Client: My target is a bacterial Fido domain-containing protein: MKYPSLEVVLALHEEIIARTGGVSGLRDMALLESALARPQGTFDGRDLYPTLFSKAACLMHSLILNHAFLDGNKRIGVVIAGTLLAMNGYQLEVERQEMVSFALSVAEGKRTVEGIAAWLEAHSKQCWLEES

My starting design is an 82-residue minibinder: MKKSAKENKEKLLKILKKDDIDDEDIEEAVELIFKIFDDYDEDDEDDKKFEEEVIELFKKGDDDEKGSSALALFLFLLFMRV

How does it sit?

Consultant: Binder helix 2 lays Ile26, Val30 and Phe34 along the target helix bearing Glu7, Val8, Ala11, Leu12 and Glu15, while binder Asp38 forms a salt bridge with target Arg19. Helix 3 brings binder Phe58 against target Met87, Trp128 and Leu129. Helix 4 runs from target Ser5 to Met99, setting binder Leu73 on target Leu12 and binder Phe76 on target Val79, Gly82 and Leu92. All structures and outcomes here are computed, so each verdict reflects a predicted interface rather than an experiment.

Client: What does Leu78Ile do in the binder?

Consultant: It is predicted to be harmless, with no gain either. Neither side chain makes lasting contact with the target from this spot in helix 4. The starting design stays.

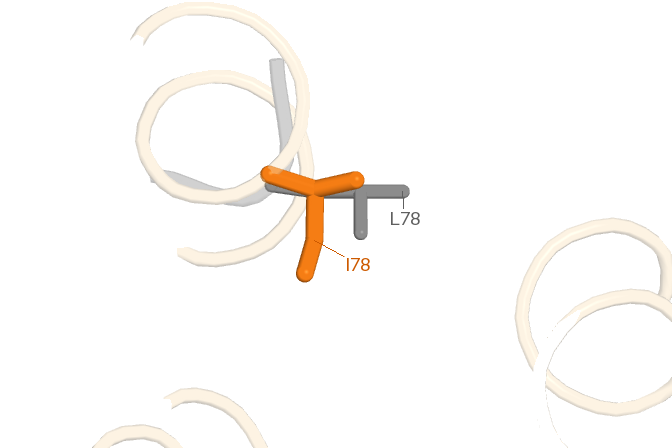
Leu78Ile, with no target residue near enough to draw; close-ups show old side chains in gray, new ones in orange and target residues in blue. Only one of the repeated predictions is pictured each time, with dashes for its possible hydrogen bonds; the description keeps to bonds found in a majority of the models.

Client: And Phe34Lys?

Consultant: That is predicted to impair binding severely. The ring rests on target Leu12, Glu15 and Arg19, whereas the lysine candidate has no reliable pose. Losing a broad nonpolar surface and bringing a positive charge near that arginine could both contribute.

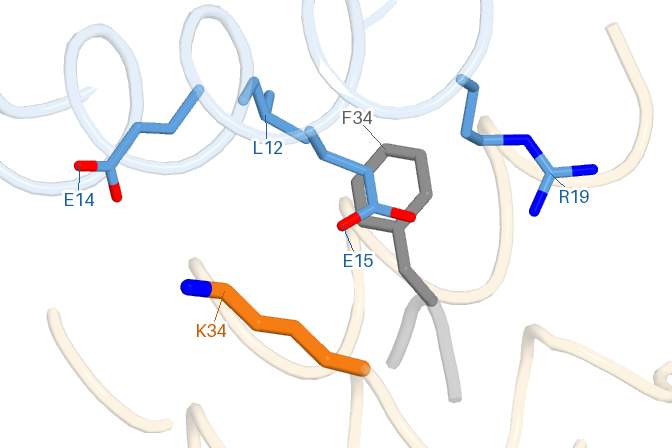
Phe34Lys beside target Leu12, Glu14, Glu15 and Arg19.

Client: How about Glu31Arg?

Consultant: The calculation is indifferent, so the edit is not kept. Both side chains only graze target Glu15 from helix 2, perhaps too lightly for the reversed charge to matter. Binder Phe58 also loses contact with target Leu129.

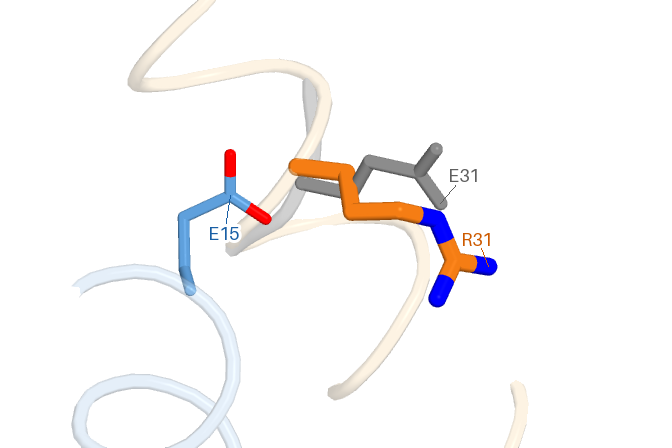
Glu31Arg beside target Glu15.

Client: What about Glu65Gln/Ala72Gly, both in helix 4?

Consultant: The pair is predicted to improve binding and becomes the best design so far. Glu65 only brushes target Tyr3 and Ser5, but glutamine, whose amide can donate hydrogen bonds, bonds to the backbone of target Tyr3 and Pro4 and leans on Ser5. Glycine gives up alanine's packing on target Ala86 and Met87, and binder Phe58 leaves target Leu129. The new bonds are a plausible cause, though neither edit can be credited alone.

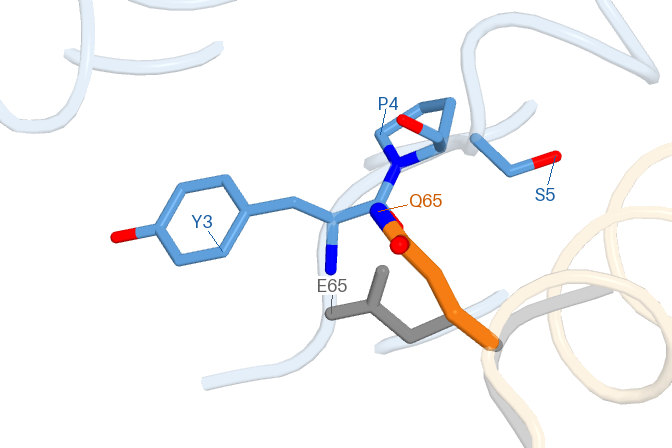
Glu65Gln beside target Tyr3, Pro4 and Ser5.

Client: Suppose that glutamine changes again, with Gln65Thr?

Consultant: Threonine is inferior by the score. It still touches target Ser5 but loses both backbone hydrogen bonds, probably because it is too short. Glutamine stays.

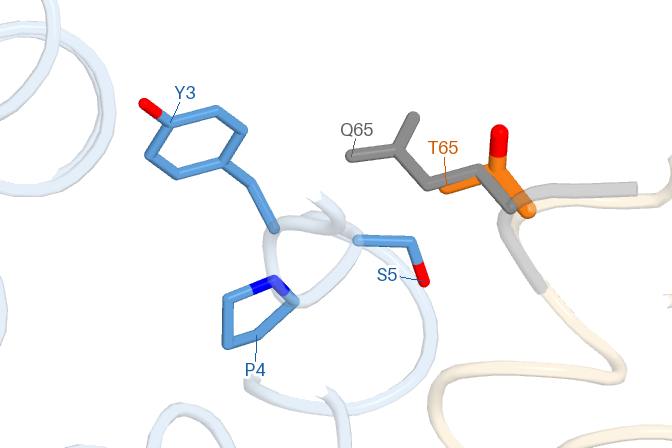
Gln65Thr beside target Tyr3, Pro4 and Ser5.

Client: What happens with Phe76Trp?

Consultant: The calculation strongly disfavors it. Tryptophan keeps phenylalanine's contacts with target Val79, Gly82 and Leu92, reaches Met99 and donates a hydrogen bond to the Val79 backbone. Those additions don't explain the loss, although the larger ring may fit this site poorly.

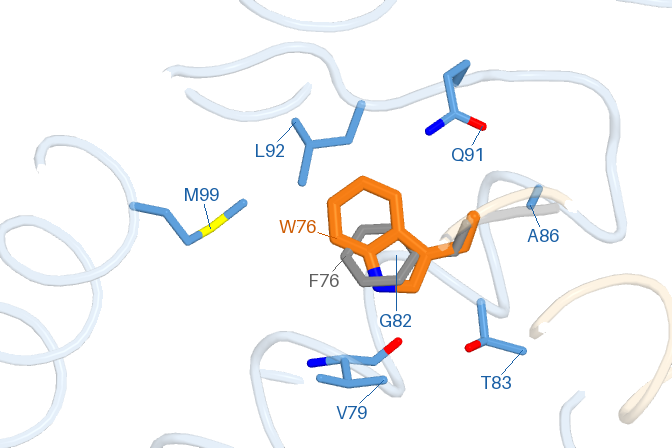
Phe76Trp among target Val79, Gly82, Leu92 and Met99.

Client: And Val30Glu/Leu75Asp?

Consultant: Together they are predicted to be very harmful, and no dependable pose emerges. Valine in helix 2 covers target Ala11, and leucine in helix 4 lies against target Trp128. Acids are likely poor partners for these nonpolar groups, but I can't divide the blame.

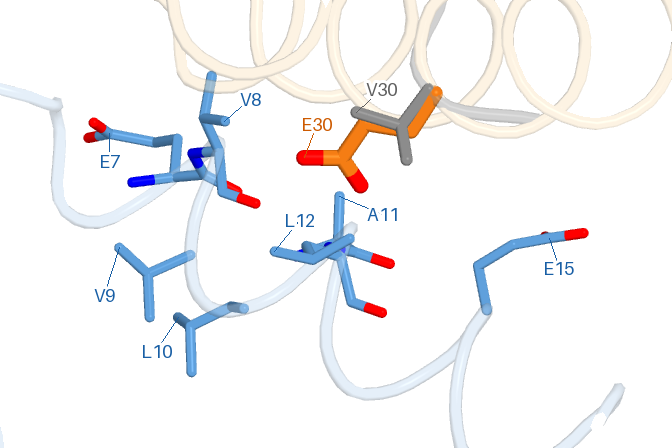
Val30Glu overlaid on the earlier design's pose, near target Val8, Ala11, Leu12 and Glu15.

Client: What does Lys66Arg bring?

Consultant: It is predicted to weaken binding. Lysine in helix 4 lies against target Glu7; arginine does too and adds a salt bridge, while binder Lys59 gains contact with target Trp128. The contacts leave the decline unexplained, so lysine stays despite that attractive charge pair.

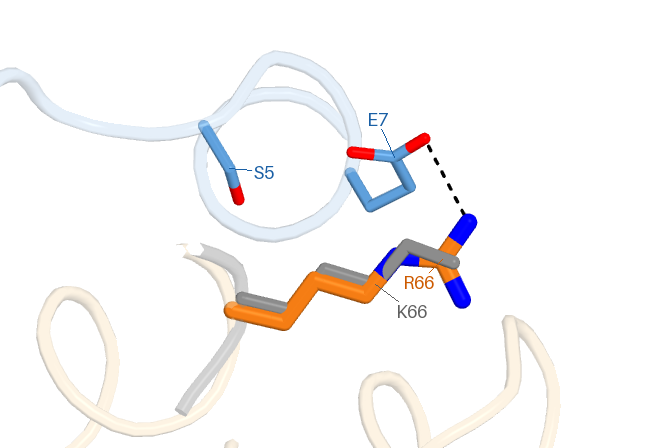
Lys66Arg beside target Ser5 and Glu7.

Client: How does Glu31Lys fare?

Consultant: It is favored by the calculation and joins the best design so far. Lysine, like glutamate, scarcely reaches target Glu15. Elsewhere, binder Phe58 regains target Leu129 and binder Lys59 meets target Trp128, though binder Glu27 nears the like-charged target Glu14. Charge alone is an unconvincing explanation, since arginine here brings no gain in the starting design. The benefit may be indirect.

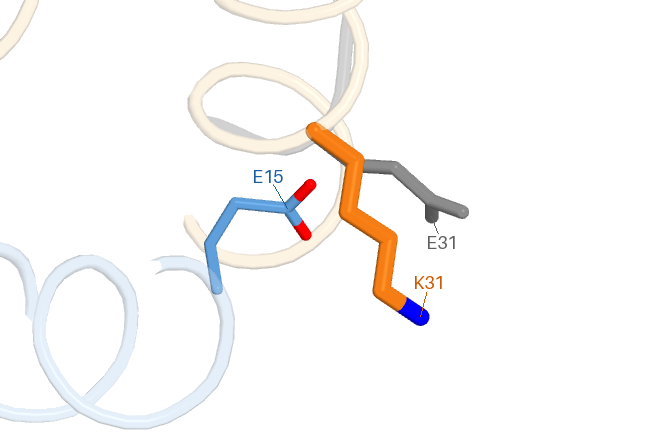
Glu31Lys beside target Glu15.

Client: What about Val30Thr/Phe34Tyr?

Consultant: This candidate is far inferior by the score and has no trustworthy pose. Each edit introduces a hydroxyl where a nonpolar side chain meets the target, at Ala11 for valine and around Leu12 for phenylalanine. Burying those hydroxyls without partners could be costly, though either edit might be responsible.

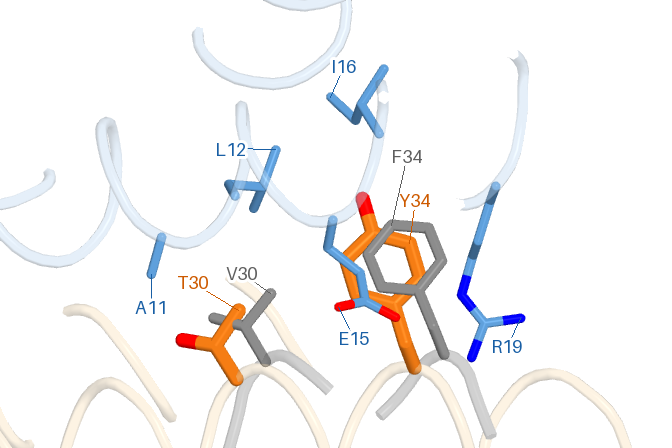
Val30Thr/Phe34Tyr beside target Ala11, Leu12, Glu15 and Arg19.

Client: And Ile26His/Ala70Leu?

Consultant: Predicted binding weakens sharply. Histidine keeps isoleucine's contacts with target Glu7 and Val8, and leucine presses on Val8, which alanine only skims. Binder Val30 gains target Leu12 and Glu15, but binder Gln65 loses its bond to target Pro4 and binder Lys59 leaves target Trp128. Extra bulk or polarity around target Val8 may shift the binder, with each edit's share unknown.

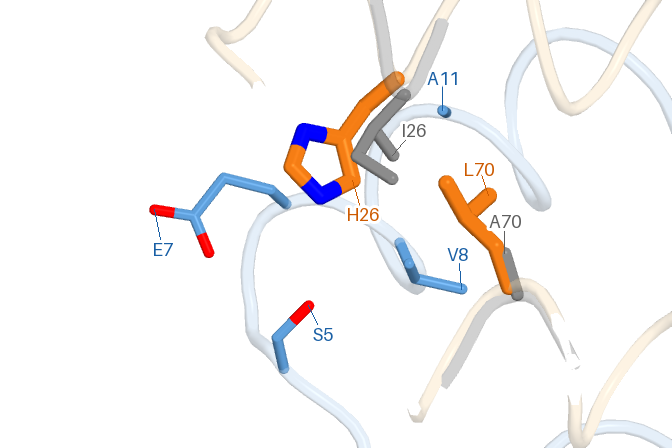
Ile26His/Ala70Leu beside target Ser5, Glu7, Val8 and Ala11.

Client: What does Phe79Lys do?

Consultant: It is predicted to strengthen binding, so the best design so far takes it on. Phenylalanine, late in helix 4, touches target Gln91 and Trp128. Lysine keeps only Gln91, while neighboring binder Met80 gains target Leu92 and Glu93. A flexible, polar side chain may suit this spot and let the methionine settle against the target.

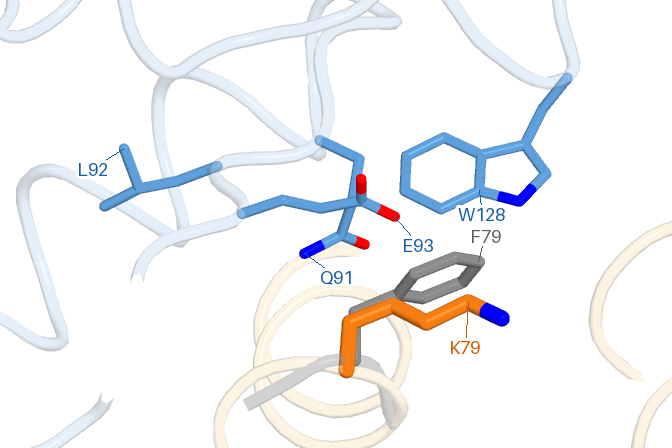
Phe79Lys beside target Gln91, Leu92, Glu93 and Trp128.

Client: How about Phe37Ala?

Consultant: The calculation disfavors it. Neither residue at this helix 2 position has a stable target contact, yet binder Met80 loses target Leu92 and Glu93. The ring may support the binder's own fold and so position other side chains.

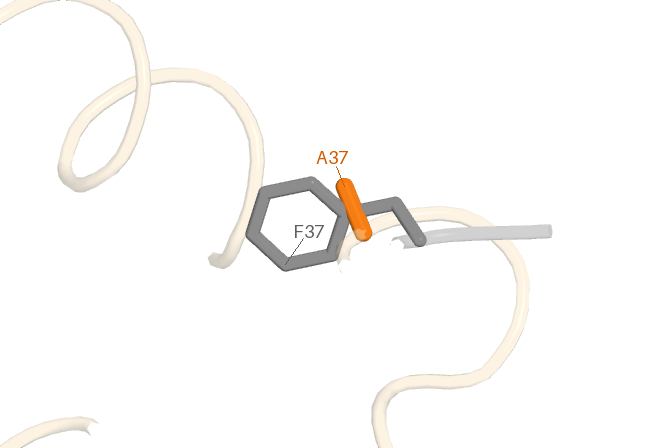
Phe37Ala, with no target residue close enough to show.

Client: And Glu27Lys?

Consultant: Predicted binding is essentially unchanged, and the edit is left out. It removes a like-charge pairing between helix 2 and target Glu14, but lysine merely grazes that residue and target Ala11. The repulsion presumably costs little.

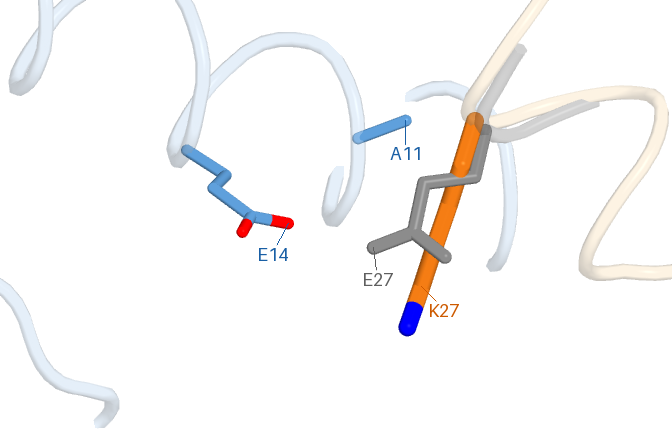
Glu27Lys beside target Ala11 and Glu14.

Client: What about Phe58Leu/Ser68Glu?

Consultant: The combination is predicted to impair binding. Phenylalanine spans target Ala86, Met87, Trp128 and Leu129, while leucine retains only Met87. In helix 4, glutamate forms a salt bridge with target Lys2, which serine hardly reaches. Binder Met80 also loses target Leu92 and Glu93. This candidate alone can't separate the two edits.

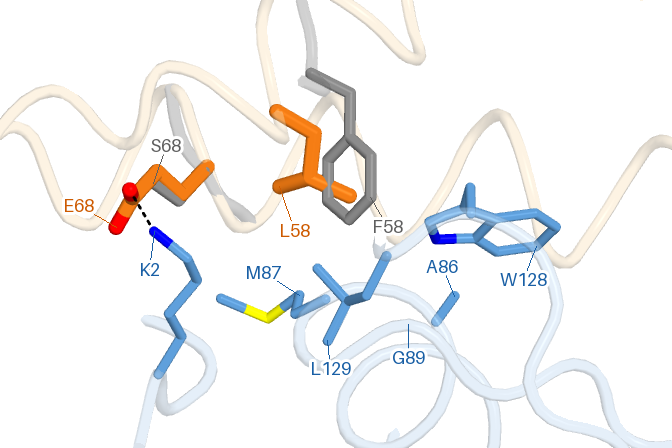
Phe58Leu/Ser68Glu near target Lys2, Ala86, Met87, Trp128 and Leu129.

Client: Then Phe58Leu by itself?

Consultant: That is also predicted to be harmful. Leucine again keeps only target Met87 of the four, and binder Met80 loses target Glu93. A new backbone hydrogen bond to target Lys2 and a contact between binder Ser69 and target Pro4 don't compensate. The nonpolar patch seems to need the ring's breadth.

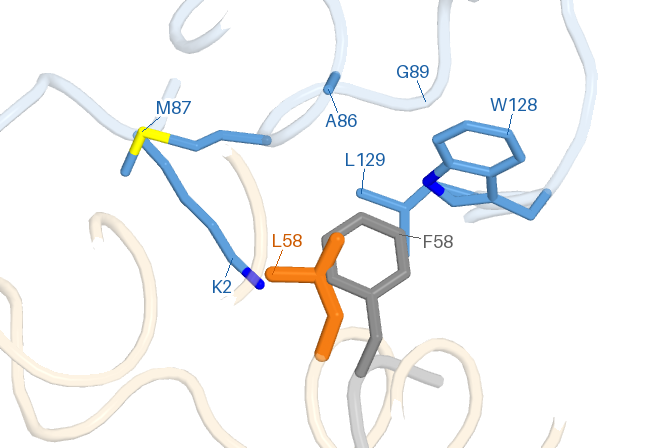
Phe58Leu near target Lys2, Ala86, Met87, Trp128 and Leu129.

Client: What happens with Leu73Glu?

Consultant: It is heavily disfavored by the calculation. Glutamate still lies on target Leu12, probably burying a charge where two leucines meet comfortably. Binder Val30 and Ser69 pick up contacts, but binder Gln65 loses its hold on target Pro4 and Ser5.

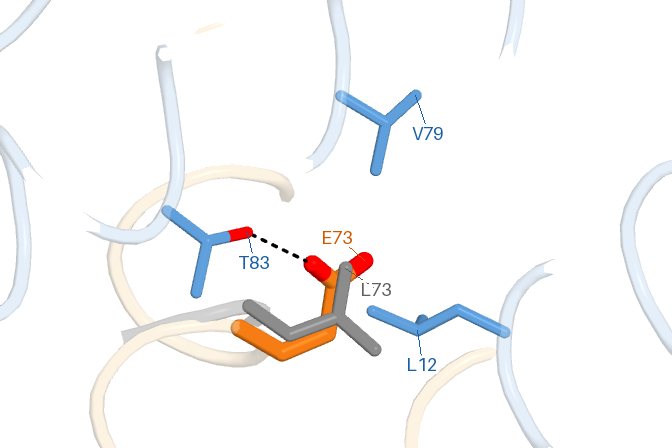
Leu73Glu beside target Leu12, Val79 and Thr83.

Client: And Ser68Glu by itself?

Consultant: It is predicted to be harmless, but earns no place. Glutamate again forms the salt bridge to target Lys2 that serine lacks, while binder Gln65 stops packing against target Pro4. This points to Phe58Leu as the cause of the pair's decline.

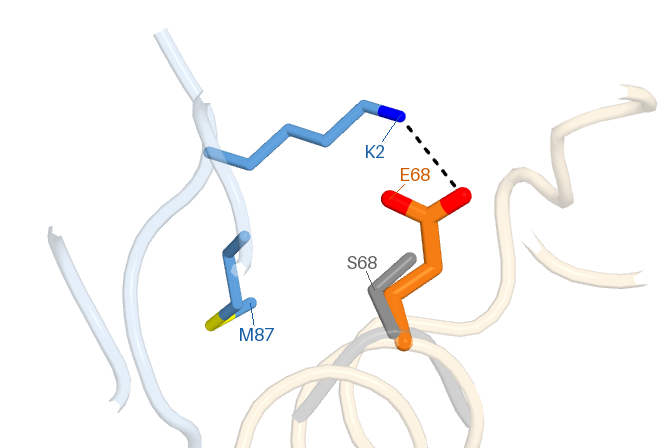
Ser68Glu beside target Lys2 and Met87.

Client: Which design comes out best overall?

Consultant: The one carrying Glu31Lys/Glu65Gln/Ala72Gly/Phe79Lys. It is far superior to the start by the score, and its interface is predicted with confidence.

Its sequence is: MKKSAKENKEKLLKILKKDDIDDEDIEEAVKLIFKIFDDYDEDDEDDKKFEEEVIELFKKGDDDQKGSSALGLFLFLLKMRV

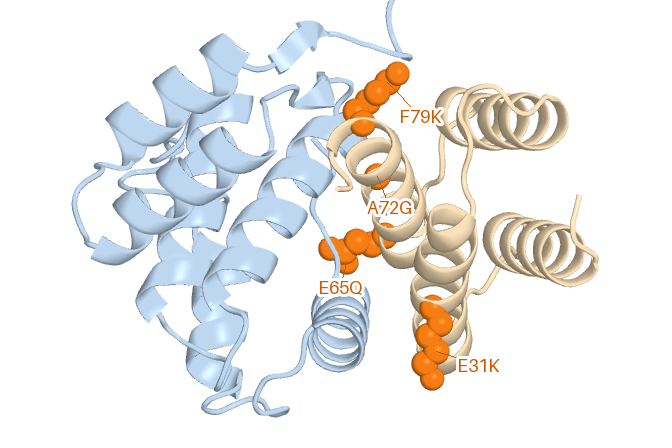
The final complex, with the target in pale blue, the binder in pale orange and side chains that differ from the start as orange spheres.

Client: So what does this target want from a binder?

Consultant: The predictions favor a nonpolar center with closely fitted side chains. That means binder Phe34 and Leu73 on target Leu12, binder Phe58 across target Ala86, Met87, Trp128 and Leu129, and binder Phe76, rather than tryptophan, by target Gly82. Binder Ile26, Val30 and Leu75 also seem best left nonpolar and Ala70 small, though that evidence comes from paired edits.

Around this center, they favor binder Gln65 reaching the target's N-terminal backbone, lysine at binder positions 31, 66 and 79, and binder Met80 against target Leu92 and Glu93. They argue against putting charges on the nonpolar contacts, trimming the apparently supporting binder Phe37, or counting on extra salt bridges, which bring no predicted gain at target Lys2 or Glu7.